# A nanobody against a GIY-YIG nuclease family protein

The nanobody covered a largely hydrophobic helix face, an adjoining loop and a charged rim on its target, a GIY-YIG nuclease family protein from unclassified Betaproteobacteria. All structures and binding effects here were computed, and none was tested experimentally.

Target: MLRGIVTARSLMSITSASIPFTESLIANAPQAPGVFALWAGGGIVYYGRAMTIRIALDEQLRARMLSGERVSGCSWEVAADPEQRQRELMFGYLAAHQRMPLWNDPQRLPTC

Starting nanobody, numbered sequentially: EVQLVESGGGLVQAGGSLRLSCVASGITIRNSFVAWYRQPPGNERDWVATIAGSDTKPADSVKGRFTVSRDNAKNTLYLQMNSLEPEDTATYYCWDQGSKIWGQGTLVTVSS

The two are predicted to dock like this:
């Protein structure tokens, strides 16, 4: 098991291309653990983790419909350890942009 | 519950050094995405440096002067600040991505 070759993934990228963020298209998302990205304004605005990617994307779609925040696309990646993969992606984003993605930014604190 | 407690702040002359500590409970630093932020007087909080797993990254503005590290046995994150400048004057906070908890902050004042 530990002797297998494990290809390292880039800290800077999620593997799937973005697709439009619609109910019909996210219905094809995996029922598997992993990570996802939300896209707006031509860039990634959020990295999330999920035990079931499809369920998490459904929850995100509903939350954004209620908030009115526009999301143009999403992408995902199946990962056995979603929490670690989310950390890698956020660290890569931070290293490249000197800031967190907008919706991962702790300075964007909810007042609610 | 998760708590983060910063310490080590104080008054220091320009060119001096300080080492800040952030003691964590309720999370394990080894497996966490934890960052230092700072808030200069009258300004927004700015990212300073992050540790995630074995990876560390300082912000460009402090690269070469500040080093983030951790002691897993003490569950503590450190920020070593060298060659301090008056513009480094700020309240320094640690933040844990997983719990979204901030520490209370520790004030660093750099006199010219």
């Amino acid at each position: 098991m530990l002797r297998g070759i494990v290809t390292a993934r880039s800290l800077m990228s999620i593997t799937s291309a973005s697709i439009p963020f619609t109910e019909s298209l996210i219905a094809n998302a995996p029922q598997a653990p992993g990570v996802f990205a939300l896209w707006a304004g031509g860039g990634i605005v959020y990295y999330g983790r999920a035990m079931t990617i499809r369920i998490a994307l459904d929850e995100q779609l509903r939350a954004r419909m209620l908030s009115g925040e526009r999301v143009s696309g999403c992408s995902w990646e199946v990962a056995a350890d979603p929490e670690q993969r989310q950390r890698e992606l956020m660290f890569g984003y931070l290293a490249a942009h000197q800031r967190m993605p907008l919706w991962n930014d702790p300075q964007r604190l909810p007042t609610c | 519950e998760v708590q983060l407690v910063e310490s080590g702040g104080g008054l220091v002359q320009a060119g001096g050094s300080l080492r800040l500590s952030c003691v964590a409970s309720g999370i394990t630093i080894r497996n966490s995405f934890v960052a230092w932020y700072r808030q200069p007087p009258g300004n927004e909080r700015d990212w300073v440096a992050t540790i995630a797993g074995s990876d560390t990254k300082p912000a460009d503005s402090v690269k070469g002067r500040f080093t983030v590290s951790r002691d897993n046995a003490k569950n503590t994150l450190y920020l070593q600040m060298n060659s301090l400048e008056p513009e480094d004057t700020a309240t320094y906070y640690c933040w844990d991505q997983g719990s979204k908890i901030w520490g209370q902050g520790t004030l660093v004042t750099v006199s010219s």

Each round altered the parent sequence, meaning the best design so far.

## The helix face and adjoining loop

Round 1 put arginine in place of Asp55, which rested against target Phe91 from CDR2. In the model, this looked like a wash. Arginine kept the contact, suggesting that charge mattered little here, and the parent sequence stayed.

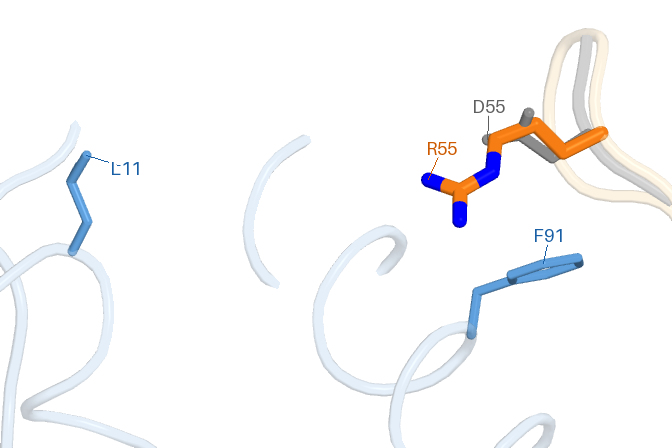
Arginine in place of Asp55 near target Phe91, with the old side chain gray, the new one orange and the target blue. The close-ups each come from a single predicted structure, whose polar contacts are dashed; the description keeps to bonds found in a majority of the models.

Round 2 put aspartate in place of Asn31 and glutamate in place of Phe33, both in CDR1. Asn31 had made a backbone hydrogen bond with target Arg87, while Phe33 lay against target Arg87, Met90, Phe91 and Met100. With this pair, predicted binding came out far weaker, and no reliable pose emerged. A charge on that greasy surface was a plausible cause, though the changes were not separated.

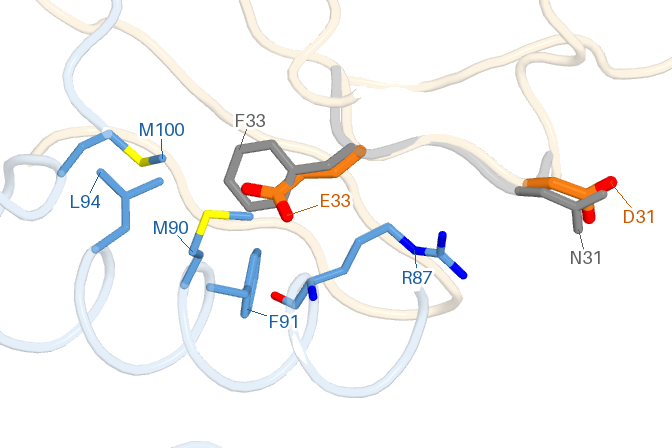
Aspartate at 31 and glutamate at 33, overlaid on the parent's pose near target Arg87, Met90 and Phe91.

Round 3 tried valine in place of Trp95, a CDR3 residue touching target Met100 and Pro106. The computed verdict was no difference. Valine kept Pro106, while binder Gln97 shifted from Met90 to Met100 and binder Lys100 and Trp102 made new contacts with Pro106, perhaps compensating. The change was not kept.

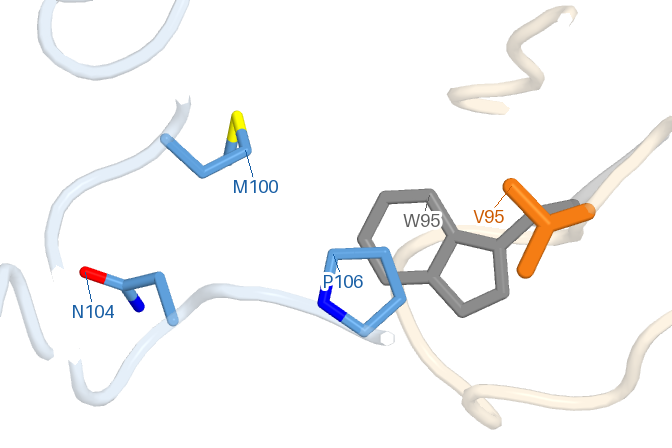
Valine in place of Trp95 beside target Met100 and Pro106.

## The charged rim

Round 4 combined arginine in place of Asp55, on target Phe91, with asparagine in place of Gly98, which only grazed target Arg49 from CDR3. Predicted binding was higher, and this became the parent sequence. Arg55 stayed on Phe91, and Asn98 hydrogen-bonded to target Arg49 and Glu83. Since arginine alone had made no difference, the likelier contributor was asparagine, whose amide can both donate and accept hydrogen bonds.

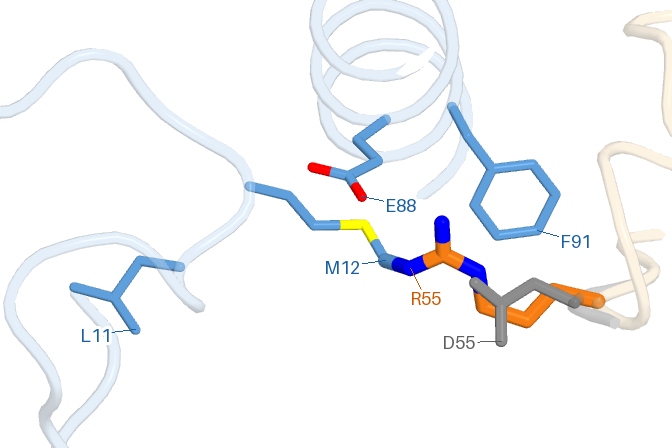
Arginine in place of Asp55 near target Glu88 and Phe91.

Round 5 put aspartate in place of Asn98, the partner of target Arg49 and Glu83. The change loosened modelled binding and was dropped. Aspartate formed salt bridges with target Arg49 and Arg87 but lost the bond to Glu83, whose negative charge probably opposed it.

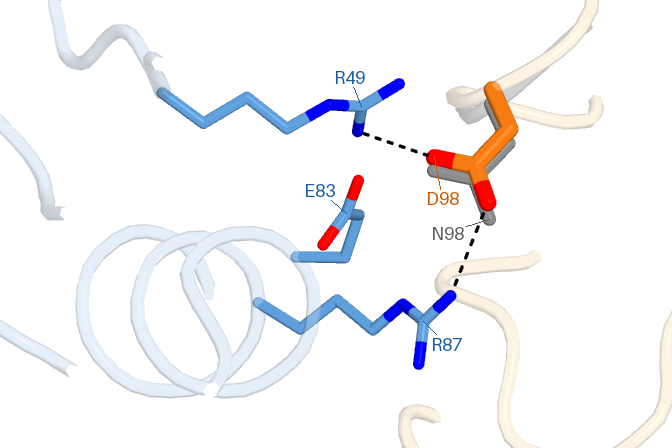
Aspartate in place of Asn98 among target Arg49, Glu83 and Arg87.

## Around target Met90 and Phe91

Round 6 tried tryptophan in place of Phe33, which sat against target Arg87, Met90, Phe91 and Met100. The prediction looked like a large step backward. Tryptophan kept those neighbours and added target Leu94, so the contacts did not explain the loss. The larger ring may have fitted poorly.

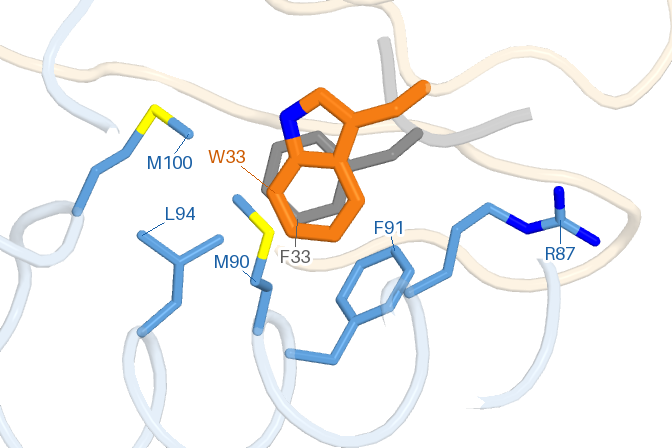
Tryptophan in place of Phe33 among target Met90, Phe91, Leu94 and Met100.

Round 7 put aspartate in place of Gln97, a CDR3 residue touching target Met90. With aspartate, computed binding came out about equal, leaving the parent sequence unchanged. Met90 remained in contact, while binder Trp95 lost target Met100, apparently at little cost.

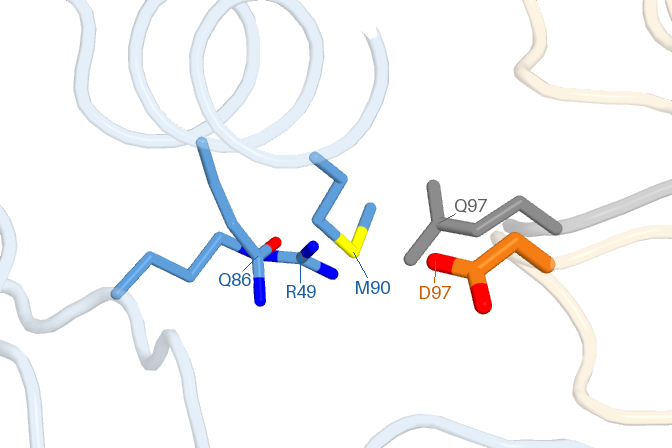
Aspartate in place of Gln97 near target Gln86 and Met90.

Round 8 paired asparagine in place of Ser32, which brushed target Arg87, with arginine in place of Thr50, which lay on target Phe91 and Leu94. The predicted verdict was far worse, and the model found no trustworthy pose. A long, charged side chain may have suited that hydrophobic spot badly, but neither change was tested alone.

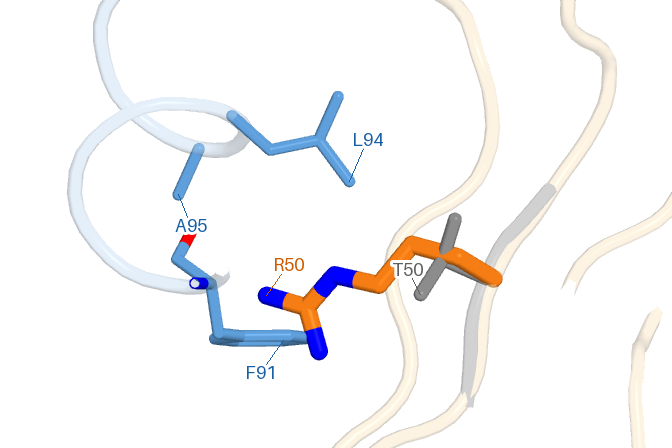
Arginine in place of Thr50, overlaid on the parent's pose near target Phe91 and Leu94.

Round 9 put leucine in place of Phe33 and isoleucine in place of Thr50. Both old residues touched target Phe91, with Phe33 also meeting Arg87, Met90 and Met100, and Thr50 meeting Leu94. For this pair, predicted binding was far lower. Leucine retained only Met90, isoleucine only Leu94, and binder Asp60 lost target Gln98. Hydrophobicity alone was apparently no substitute for shape.

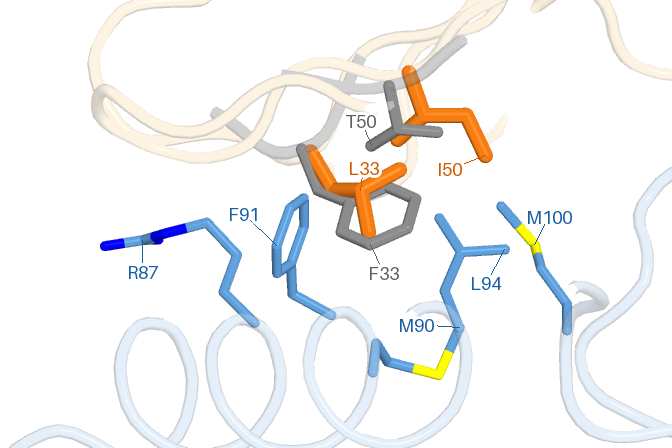
Leucine at 33 and isoleucine at 50 near target Met90, Phe91 and Leu94.

Round 10 tried aspartate in place of Asn31, whose link to target Arg87 was a backbone hydrogen bond. The change preserved modelled binding and was not adopted. The bond survived, as backbone bonds often do, which pointed to glutamate at 33 as the main problem in round 2.

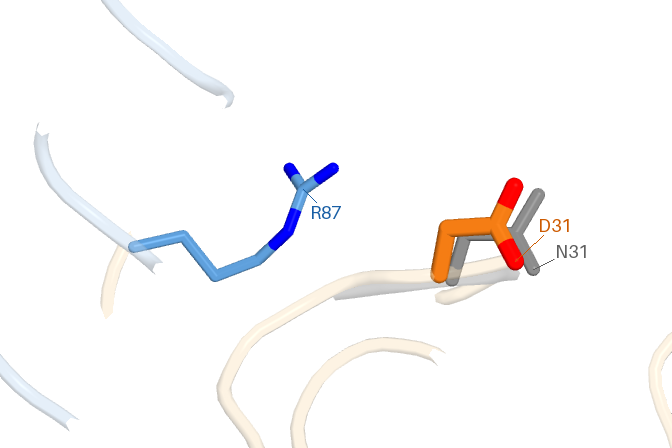
Aspartate in place of Asn31 beside target Arg87.

Round 11 put methionine in place of Thr50, on target Phe91 and Leu94, and glycine in place of Ala52, also on Phe91. In the model, this looked like a major setback. Methionine touched target Leu94 and Met100, glycine hardly reached Phe91, and binder Asp60 lost its backbone bond with target Gln98. Poorer coverage of Phe91 may have contributed, though the blame could not be divided.

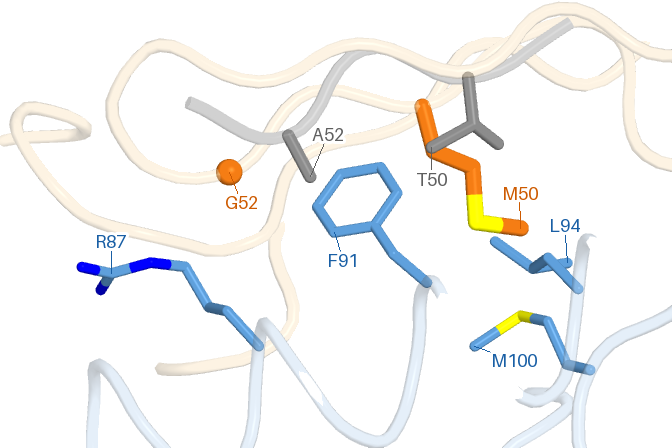
Methionine at 50 and glycine at 52 near target Phe91, Leu94 and Met100.

## CDR3 and CDR2 at the margins

Round 12 tried tyrosine in place of Gln97, the neighbour of target Met90. With tyrosine, predicted binding came out about level, so the parent sequence stood. The ring settled on target Met100 and Pro106, while binder Trp95 exchanged Met100 for target Leu109. Contacts seemed merely to have been redistributed.

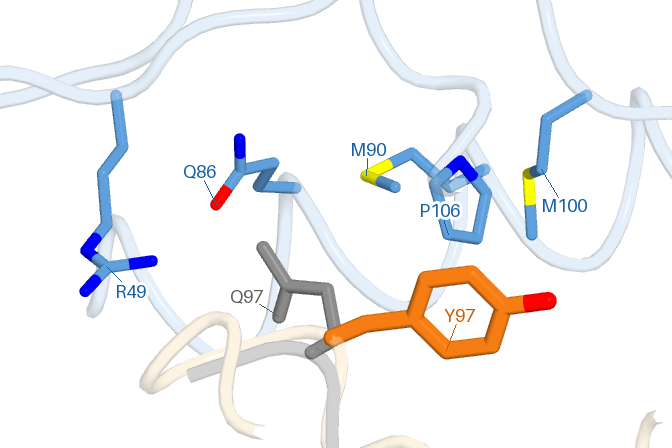
Tyrosine in place of Gln97 near target Met90, Met100 and Pro106.

Round 13 combined glutamate in place of Gly53, which had no lasting target contact, with aspartate in place of Asn98, which bonded to target Arg49 and Glu83. The computed verdict was worse. Asp98 again formed salt bridges with Arg49 and Arg87 but lay near Glu83, while Glu53 approached target Glu88. Repulsion was a likely reason, although aspartate alone had already lowered the prediction.

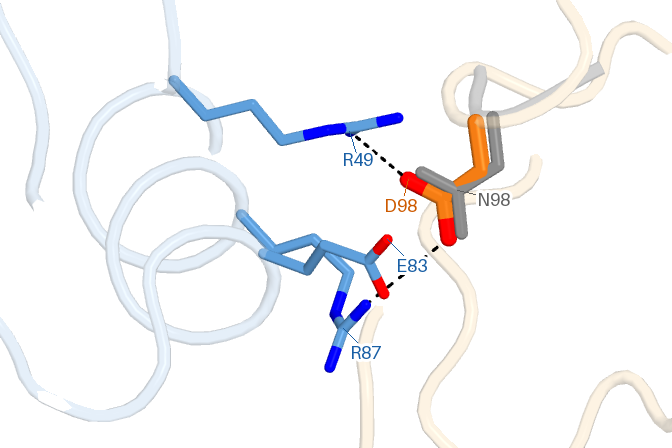
Aspartate in place of Asn98 beside target Arg49, Glu83 and Arg87.

## The helix end and the flanking contacts

Round 14 put valine in place of Lys57, a CDR2 residue lying on target Phe91 and Ala95. For valine, predicted binding was higher, making this the parent sequence. Valine kept those contacts and added target Leu94. Binder Asp46 and Pro58 gained backbone hydrogen bonds with target Gln107 and Gln98 respectively, while Thr50 left Phe91. A compact, nonpolar side chain probably let the surfaces settle closer.

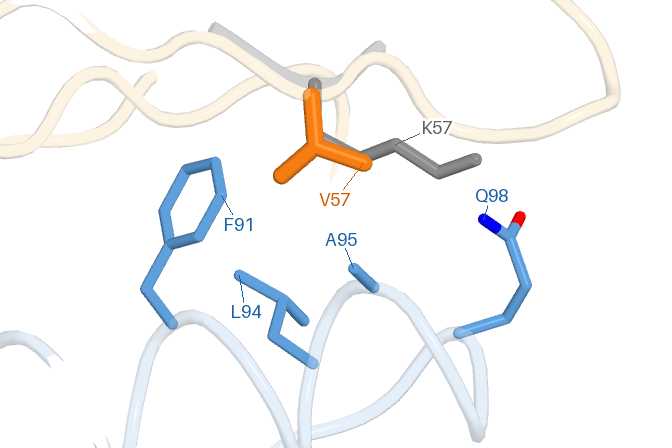
Valine in place of Lys57 against target Phe91, Leu94 and Ala95.

Round 15 put threonine in place of Ala52, on target Phe91, and serine in place of Val57, on target Phe91, Leu94 and Ala95. Together they greatly loosened modelled binding. Both new residues touched only Phe91, and the backbone bonds of binder Asp46 and Pro58 disappeared. Lost hydrophobic packing at 57 was plausible, as was crowding at 52.

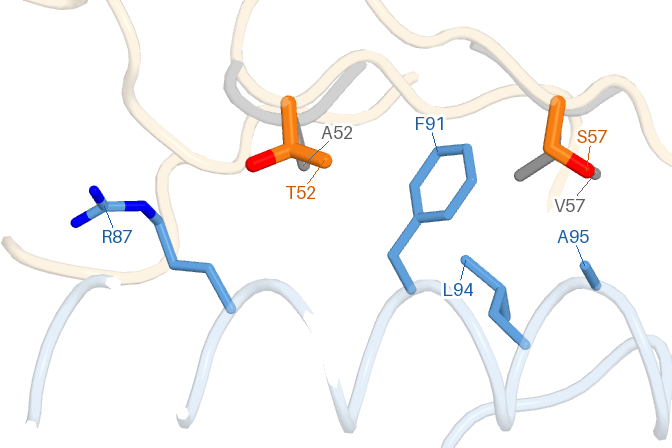
Threonine at 52 and serine at 57 near target Phe91, Leu94 and Ala95.

Round 16 put glycine in place of both Ser32, which skimmed target Arg87, and Asn98, which bonded to target Arg49 and Glu83. The prediction looked like a draw, and the pair was not kept. Gly32 still skimmed Arg87, while Gly98 had no stable contact. Either Asn98 mattered less than round 4 suggested, or the change at 32 offset its loss.

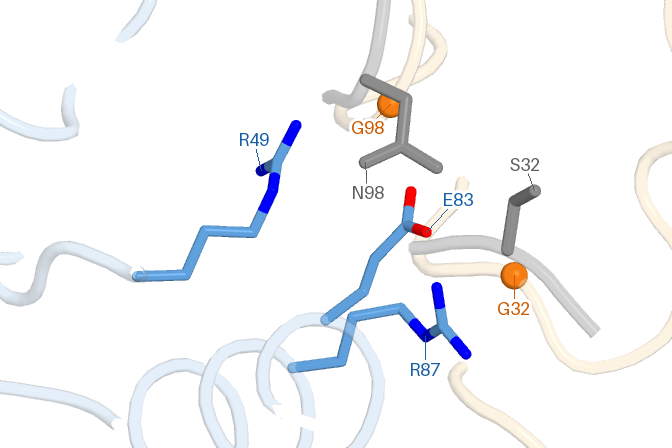
Glycines at 32 and 98 near target Arg49, Glu83 and Arg87.

## What the target surface favored

The best design came from round 14 and carried Arg55, Val57 and Asn98. Its modelled interface was confident, and its predicted binding far exceeded the starting nanobody's.

Final sequence: EVQLVESGGGLVQAGGSLRLSCVASGITIRNSFVAWYRQPPGNERDWVATIAGSRTVPADSVKGRFTVSRDNAKNTLYLQMNSLEPEDTATYYCWDQNSKIWGQGTLVTVSS

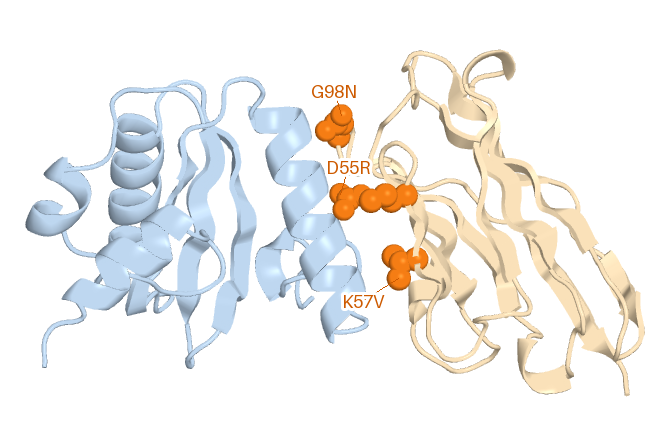
The final complex, with the target pale blue, the binder pale orange and the changed side chains as orange spheres.

The predictions favored close, nonpolar coverage of target Met90, Phe91, Leu94, Ala95 and Met100. On the binder, that meant phenylalanine at 33, valine at 57, and small residues at 50 and 52, where threonine and alanine were replaced only in paired changes. Framework residues completed the interface at target Gln98, Pro106 and Gln107.

Binder positions 31, 55, 95 and 97 tolerated the alternatives tried. At 98, the predictions preferred neutral asparagine to aspartate, though its advantage over glycine remained uncertain. They argued against resizing Phe33, placing charges on the hydrophobic face, and setting acidic side chains beside target Glu83, even where salt bridges could form.